Scientist: The target is dihydrofolate reductase: MNLILAADENWAIGNKGDLLCHLSGDLKYFKKTTTGHTVIMGRKTLESLPGKKGLSGRKNVVLTRDENFSAEGVDTICHSIEELMQVLKDDDNAFVIGGAKVYEQLLPLCDTCYITKIYGKFPADAYFVNMDEMKEFRVTWQDELMEDNGIKYRFMKYERQ

The starting minibinder is: MNGEEYDKIFRKHLNAGDKEKSVDVVFEALRAYKKAKKKDLAAFNYYIEVMKAYLDVFFEVKL

Backbone model:
């Protein structure tokens, strides 16, 4: 299983249900990386998407305890990790795309984490774990430093050792 | 109007899932960009590129 997120210097990942900042390069990278794959998200993340609709060109899976939840463009709704693992039985390339609680619940099942590192500290109310403090992960790849509208950022991969 | 103000309007239509109005806002922003002062072009272009990326990612529209 894979995970993809953008985080600032404090591992902040969101504020009031939105991204910390909007980088066209990061949005394009997200689309390129996840298109053709299964994506896994919580209910709040789905509800933050345009039209509250699943992402085109991907198999959309929502993990939620709400047994009455339904949404357009969602291919599968799972109410437990056990159901999710059954759905992903033959799929080793799914991407966890948020939010914070779903990232934390599924991180133990992830081998590759695609992290966009944003060099800055933003107002936030949602965080991810500090992966640089996790002994089970190592940075195995990083891209060149990029900058857009004064915001510096870099693509990185953390891989489970 | 500046790039940030266009982005706020765009976000309203984007979040509603209104593809046509979202595209219309980007074209309005591009027309205003042509009239913007040189000092404001970089910030304006930032917002336009963000809006175009959202159209591509969520509506499969490439401008």
């Amino acid at each position: 299983m894979n995970l993809i997120l953008a985080a600032d210097e404090n591992w902040a990942i969101g504020n009031k249900g939105d991204l910390l900042c909007h980088l066209s390069g990061d949005l394009k990278y997200f689309k390129k990386t996840t298109t053709g794959h299964t994506v896994i998200m919580g209910r709040k993340t789905l509800e933050s998407l345009p039209g509250k609709k699943g992402l085109s060109g991907r198999k959309n899976v929502v993990l939620t305890r709400d047994e009455n939840f339904s949404a357009e463009g969602v291919d599968t709704i799972c109410h437990s990790i056990e159901e999710l693992m059954q759905v992903l039985k033959d799929d080793d390339n799914a991407f966890v795309i948020g939010g914070a609680k779903v990232y934390e619940q599924l991180l133990p099942l992830c081998d590759t984490c695609y992290i966009t590192k944003i060099y800055g500290k933003f107002p936030a109310d949602a965080y991810f774990v500090n992966m640089d403090e996790m002994k089970e992960f190592r940075v195995t790849w990083q891209d060149e430093l990029m900058e857009d509208n004064g915001i510096k950022y870099r693509f990185m991969k953390y891989e489970r050792q | 109007m500046n790039g940030e103000e266009y982005d706020k309007i765009f976000r309203k239509h984007l979040n509603a899932g209104d593809k046509e109005k979202s595209v219309d806002v980007v074209f309005e922003a591009l027309r205003a960009y042509k009239k913007a002062k040189k000092k404001d072009l970089a910030a304006f272009n930032y917002y336009i590129e963000v809006m175009k990326a959202y159209l591509d990612v969520f509506f499969e529209v490439k401008l």

How does it sit?

Colleague: Every structure and binding effect here is inferred by computation, not observed. The binder's third helix supplies most of the interface, running from Tyr46, beside the target's His22, past target Leu27 and Lys31, to Phe58, against target Leu49, Pro50 and Leu55. From the first helix, Leu14 and Asn15 meet target Pro50 and Gly51. Each candidate is compared with the best design so far, the template.

Scientist: Would Y46S hurt how this binder sticks?

Colleague: Yes, it's predicted to hurt. The binder's Tyr46 hydrogen-bonds to the backbone of target His22 and rests against target Asp148 and Asn149. Serine probably cannot span those loops, and the binder's placement becomes uncertain.

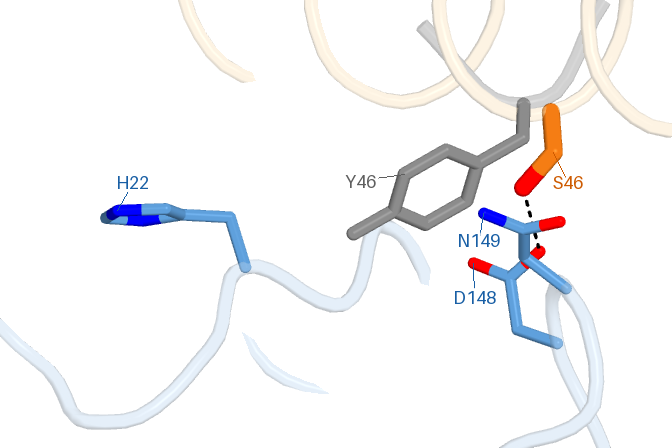
Y46S, with the old side chain gray, the new one orange, and target His22, Asp148 and Asn149 blue. Throughout, dashed lines are the polar contacts of just the one model drawn; the description keeps to bonds found in a majority of the models.

Scientist: Would Y46A bind better or worse than the template?

Colleague: Far worse, by prediction, with no reliable binding arrangement. Alanine has neither the hydroxyl for that hydrogen bond nor the ring for packing.

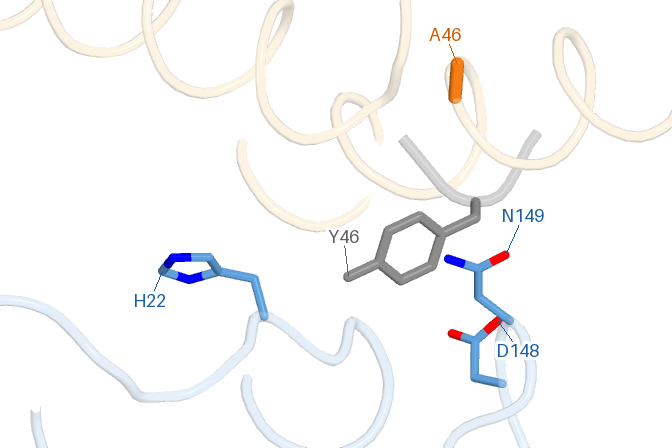
Y46A laid onto the template's pose, with target His22, Asp148 and Asn149.

Scientist: Does R11Q hold on more tightly?

Colleague: Seemingly not; its predicted grip loosens. Arg11, in the binder's first helix, only grazes target Asp18 and His22, and with glutamine the docking is unsettled. Losing a positive charge near the aspartate may matter, though such faint contacts explain little.

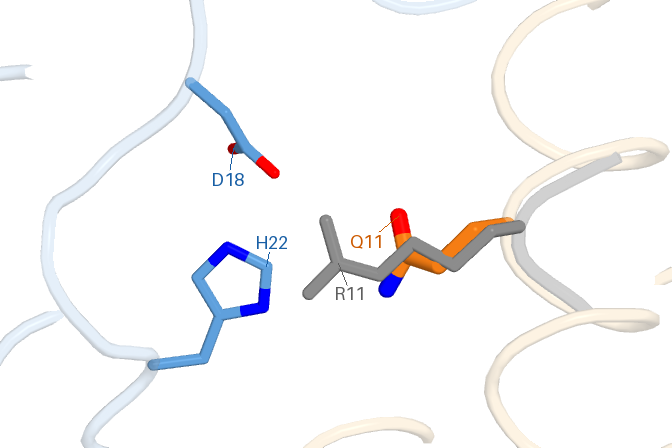
R11Q beside target Asp18 and His22.

Scientist: Would Y46H hurt binding?

Colleague: No, no real effect is expected. Histidine gives up the bond to target His22 but makes one to target Asp148 and still lies against Asn149. A polar ring can apparently stand in here, though the template keeps tyrosine.

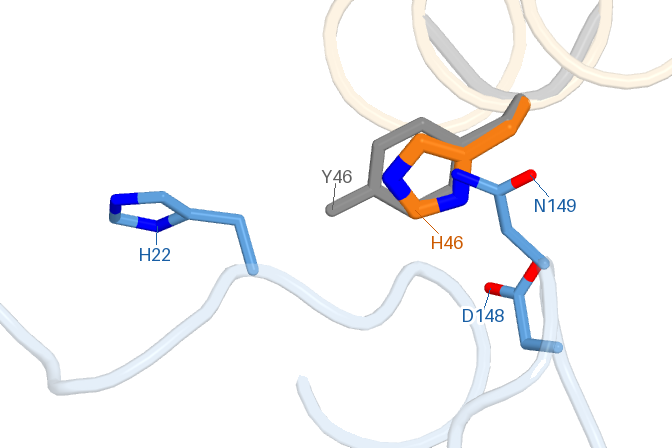
Y46H with target His22, Asp148 and Asn149.

Scientist: Is Y54A better or worse?

Colleague: Worse than the template, as modelled. Tyr54, on the binder's third helix, hydrogen-bonds to target His22 and presses against both it and Leu27. Alanine presumably leaves a gap, and no dependable placement emerges.

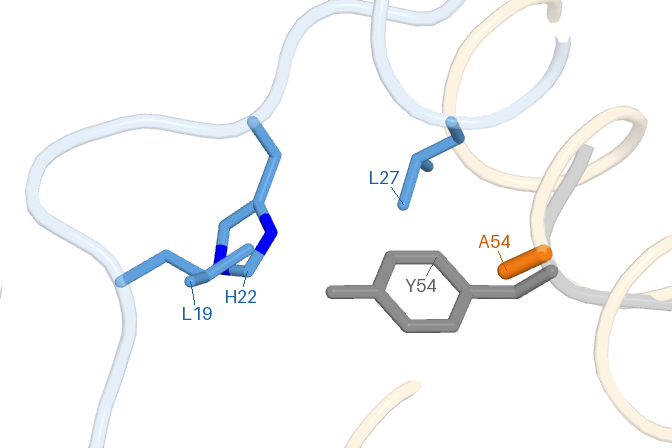
Y54A among target Leu19, His22 and Leu27.

Scientist: Does E60D grip more tightly?

Colleague: Seemingly yes, by prediction. Glu60, in the loop after the binder's third helix, simply leans on target Ser56. Aspartate hydrogen-bonds to that serine and forms a salt bridge with target Lys31, so the shorter side chain may position its charge better. Although binder Lys62 now sits near the like-charged Lys31, E60D joins the template.

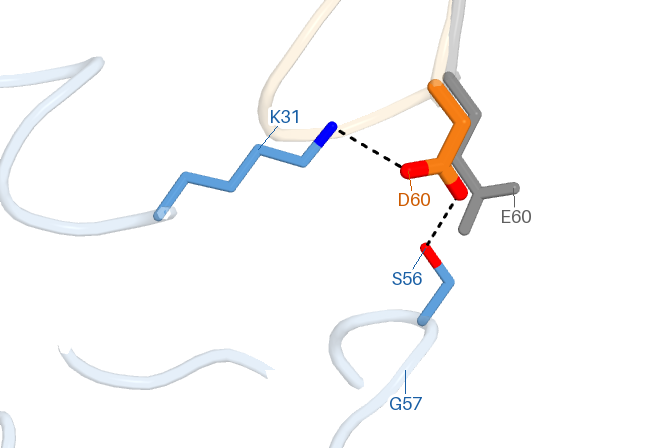
E60D with target Lys31, Ser56 and Gly57.

Scientist: Would D60H hurt?

Colleague: Yes, it's predicted to. Histidine hydrogen-bonds to target Lys31 and Ser56, and binder Lys62 no longer crowds Lys31, but the salt bridge is gone. Hydrogen bonding alone seems a poor substitute for the charge pair.

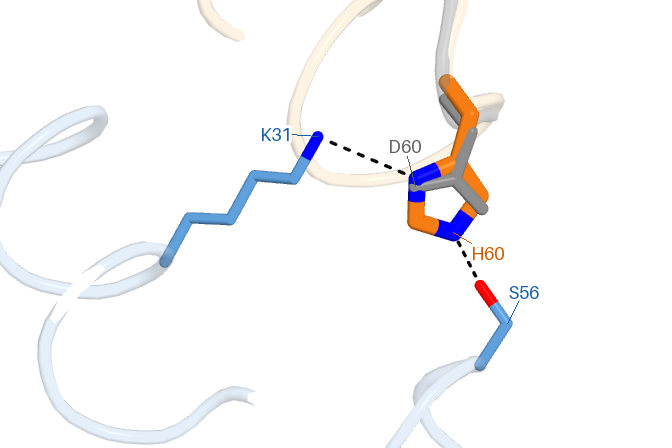
D60H beside target Lys31 and Ser56.

Scientist: Would Y54G bind better or worse?

Colleague: Far worse in the predictions, which cannot place it reliably. Glycine removes the whole side chain that meets target His22 and Leu27. Its flexibility may also weaken the helix, which could explain a larger penalty than alanine's.

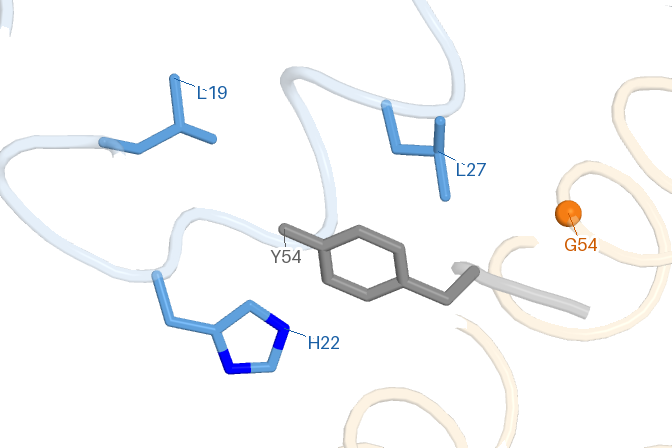
Y54G with target Leu19, His22 and Leu27.

Scientist: Does N15G hold on more tightly?

Colleague: Seemingly not; its computed grip stays similar. This first-helix position bonds to target Gly51 backbone to backbone, which glycine does too. Elsewhere, binder Arg11 gains contact with target His22, while binder Val57 loses contact with target Lys31. The template keeps asparagine.

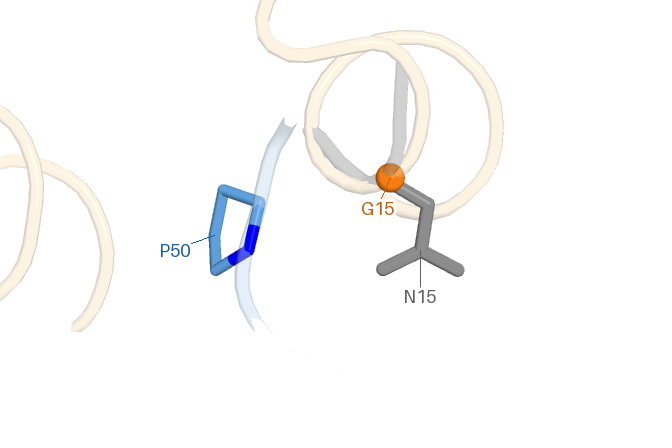
N15G near target Pro50.

Scientist: Would D60G hurt how it sticks?

Colleague: Yes, that's the expectation. Glycine only brushes target Lys31, losing both the salt bridge and the hydrogen bond to target Ser56. That again suggests the carboxylate matters.

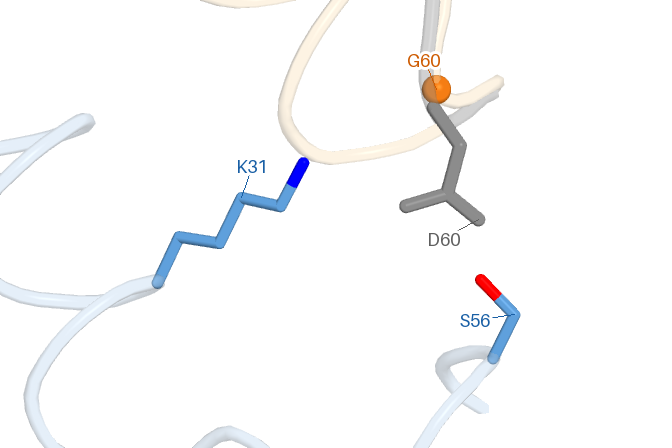
D60G with target Lys31 and Ser56.

Scientist: Is A53F better or worse than the template?

Colleague: Far worse, as computed. Ala53, on the binder's third helix, tucks against target Ser24 and Leu27. A phenyl ring probably cannot fit in that space, and the candidate finds no convincing seat.

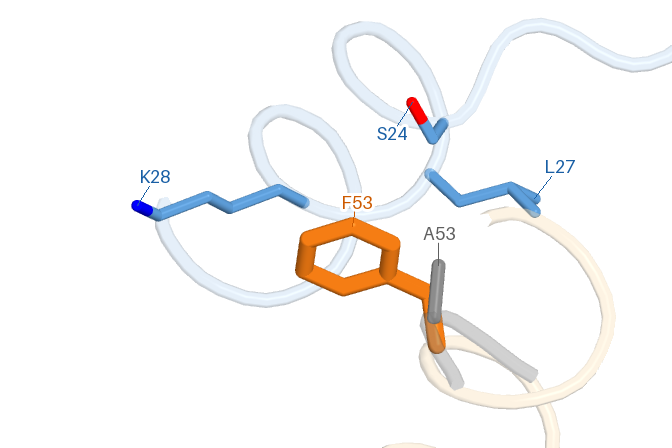
A53F among target Ser24, Leu27 and Lys28.

Scientist: Does Y46K grip more tightly?

Colleague: Seemingly not; its predicted grip loosens sharply, and its position is unclear. Lysine might look like a partner for target Asp148, but a flexible chain apparently cannot replace a ring that lies against target His22, Asp148 and Asn149 while making a hydrogen bond.

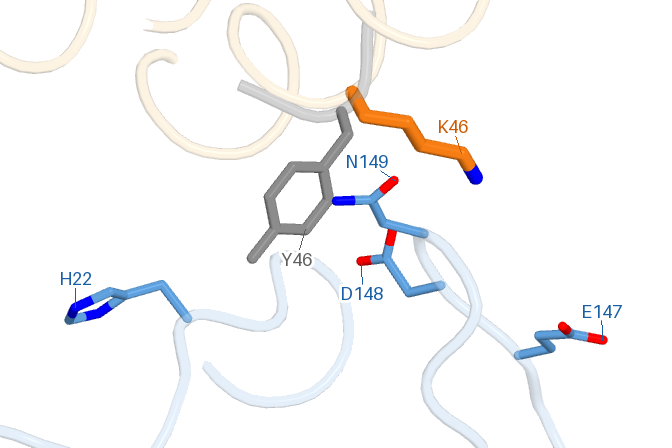
Y46K with target His22, Glu147, Asp148 and Asn149.

Scientist: Would F59R hurt binding?

Colleague: Yes, it's predicted to hurt badly, leaving no trustworthy docking. Phe59, at the end of the binder's third helix, hardly reaches target Pro50, so interface contacts don't explain this. Perhaps the ring supports the binder's own fold.

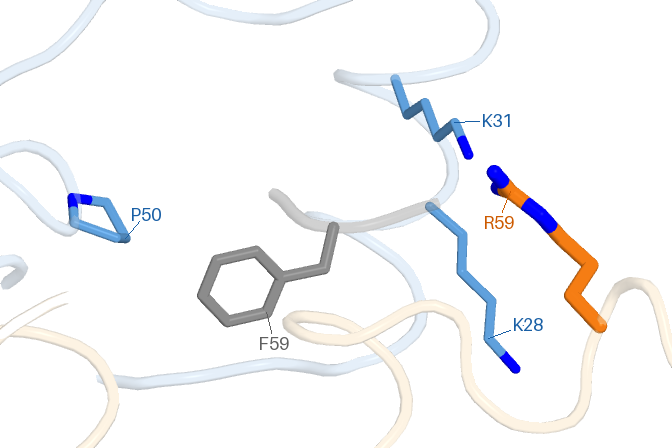
F59R laid onto the template's pose, with target Lys28, Lys31 and Pro50.

Scientist: Would D7F bind better or worse?

Colleague: Far better, by prediction. Asp7, in the binder's first helix, has no lasting contact with the target, whereas phenylalanine settles against target His22. That ring packing seems to outweigh two losses: binder Arg11's hydrogen bond to the same histidine, and binder Val57's contact with target Lys31. D7F joins the template.

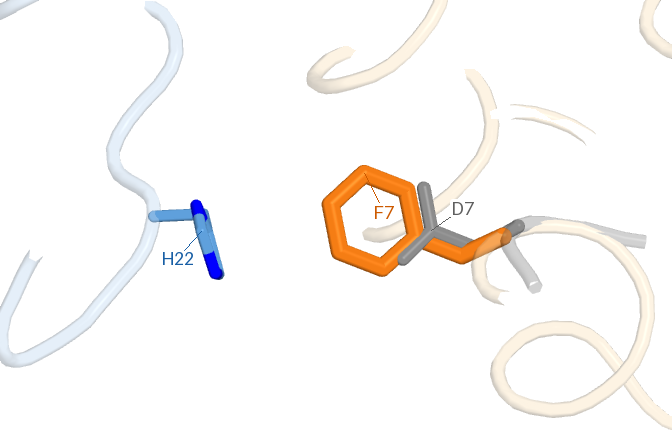
D7F beside target His22.

Scientist: Does F7Q hold on more tightly?

Colleague: Seemingly not; the modelled grip is much looser. Glutamine scarcely meets target His22, and binder Ala53 loses contact with target Lys28. Like aspartate, it lacks the broad, nonpolar face that appears to suit this spot.

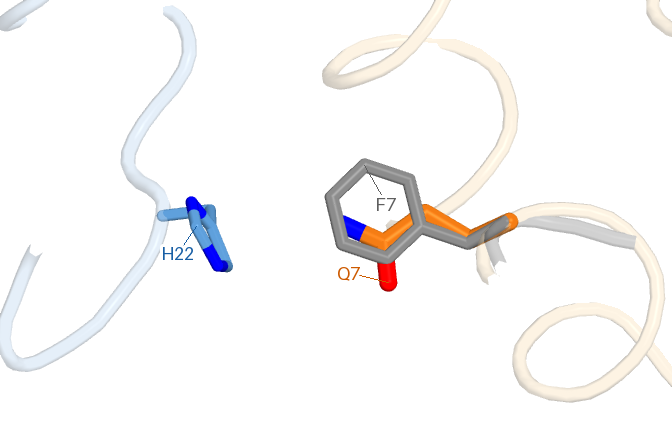
F7Q beside target His22.

Scientist: Would Y33R hurt?

Colleague: No, it's predicted to help, actually. Position 33 is on the binder's second helix, where neither tyrosine nor arginine consistently touches the target, so the contacts offer no explanation. Y33R is carried forward.

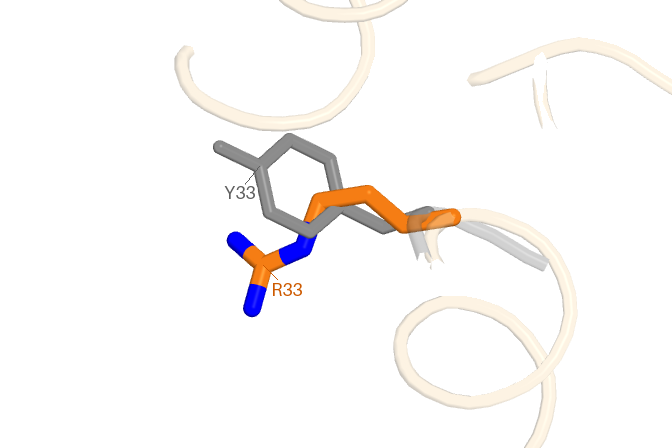
Y33R, with no target residue close enough to be drawn.

Scientist: Is F58Q better or worse?

Colleague: Worse than the template, as modelled. The binder's Phe58 covers target Leu49, Pro50 and Leu55. Glutamine stays against Pro50 and hydrogen-bonds to the target backbone there and at Lys53, but leaves both leucines.

Other contacts shift too. The binder's Arg11 bonds to target His22, its Glu49 pairs with target Lys28, and its Val57 meets target Phe30, while its Ala53 leaves Lys28 and its Asp60 loses the bond to target Ser56. The gains apparently fail to repay uncovering a hydrophobic patch.

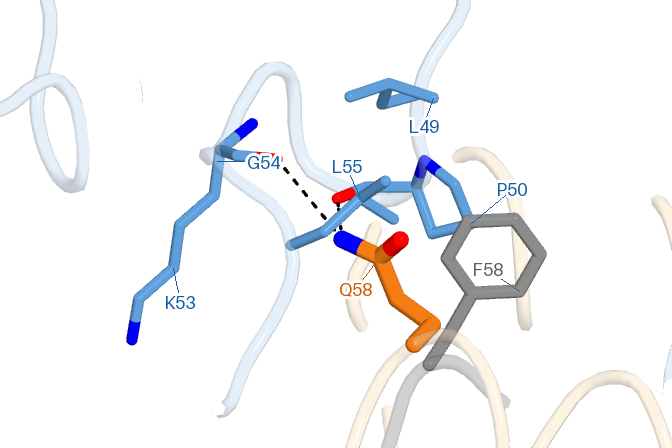
F58Q with target Leu49, Pro50, Lys53, Gly54 and Leu55.

Scientist: Does F7Y grip more tightly?

Colleague: Seemingly not; its predicted grip loosens. Tyrosine still lies against target His22 and adds a hydrogen bond to it, but binder Tyr54 stops packing there. The extra hydroxyl may disturb how the two rings share that histidine.

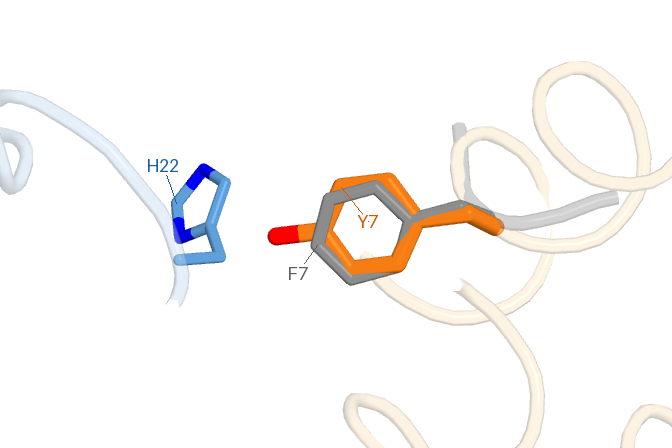
F7Y beside target His22.

Scientist: Which design comes out best overall?

Colleague: The one carrying D7F+Y33R+E60D, predicted to bind far better than the start, with a confidently modelled interface: MNGEEYFKIFRKHLNAGDKEKSVDVVFEALRARKKAKKKDLAAFNYYIEVMKAYLDVFFDVKL

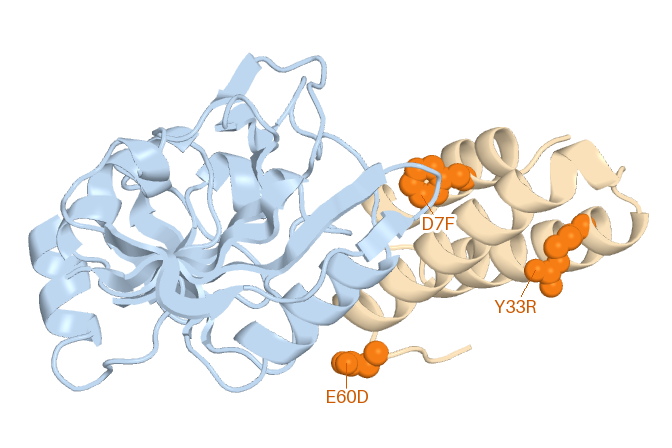
The whole final complex, with the target pale blue, the binder pale orange, and side chains that differ from the start as orange spheres.

Scientist: So what does this target want from a binder?

Colleague: The predictions favor rings around target His22: phenylalanine at binder position 7, tyrosine at 54, and a hydrogen-bonding ring, tyrosine or histidine, at 46. They also favor a small alanine at 53 against target Ser24 and Leu27, phenylalanine at 58 over the hydrophobic patch, and aspartate at 60 for target Lys31 and Ser56. The binder's Arg11 is worth keeping, and ends up in a salt bridge with target Asp18. Its Arg33 and Phe59 are preferred for reasons the contacts don't show, while position 15 works through its backbone and tolerates glycine.

They disfavor stripping away those rings, putting bulk at 53, or removing the charge at 60. They also caution against trading packing for extra hydrogen bonds, as tyrosine at 7 and glutamine at 58 do.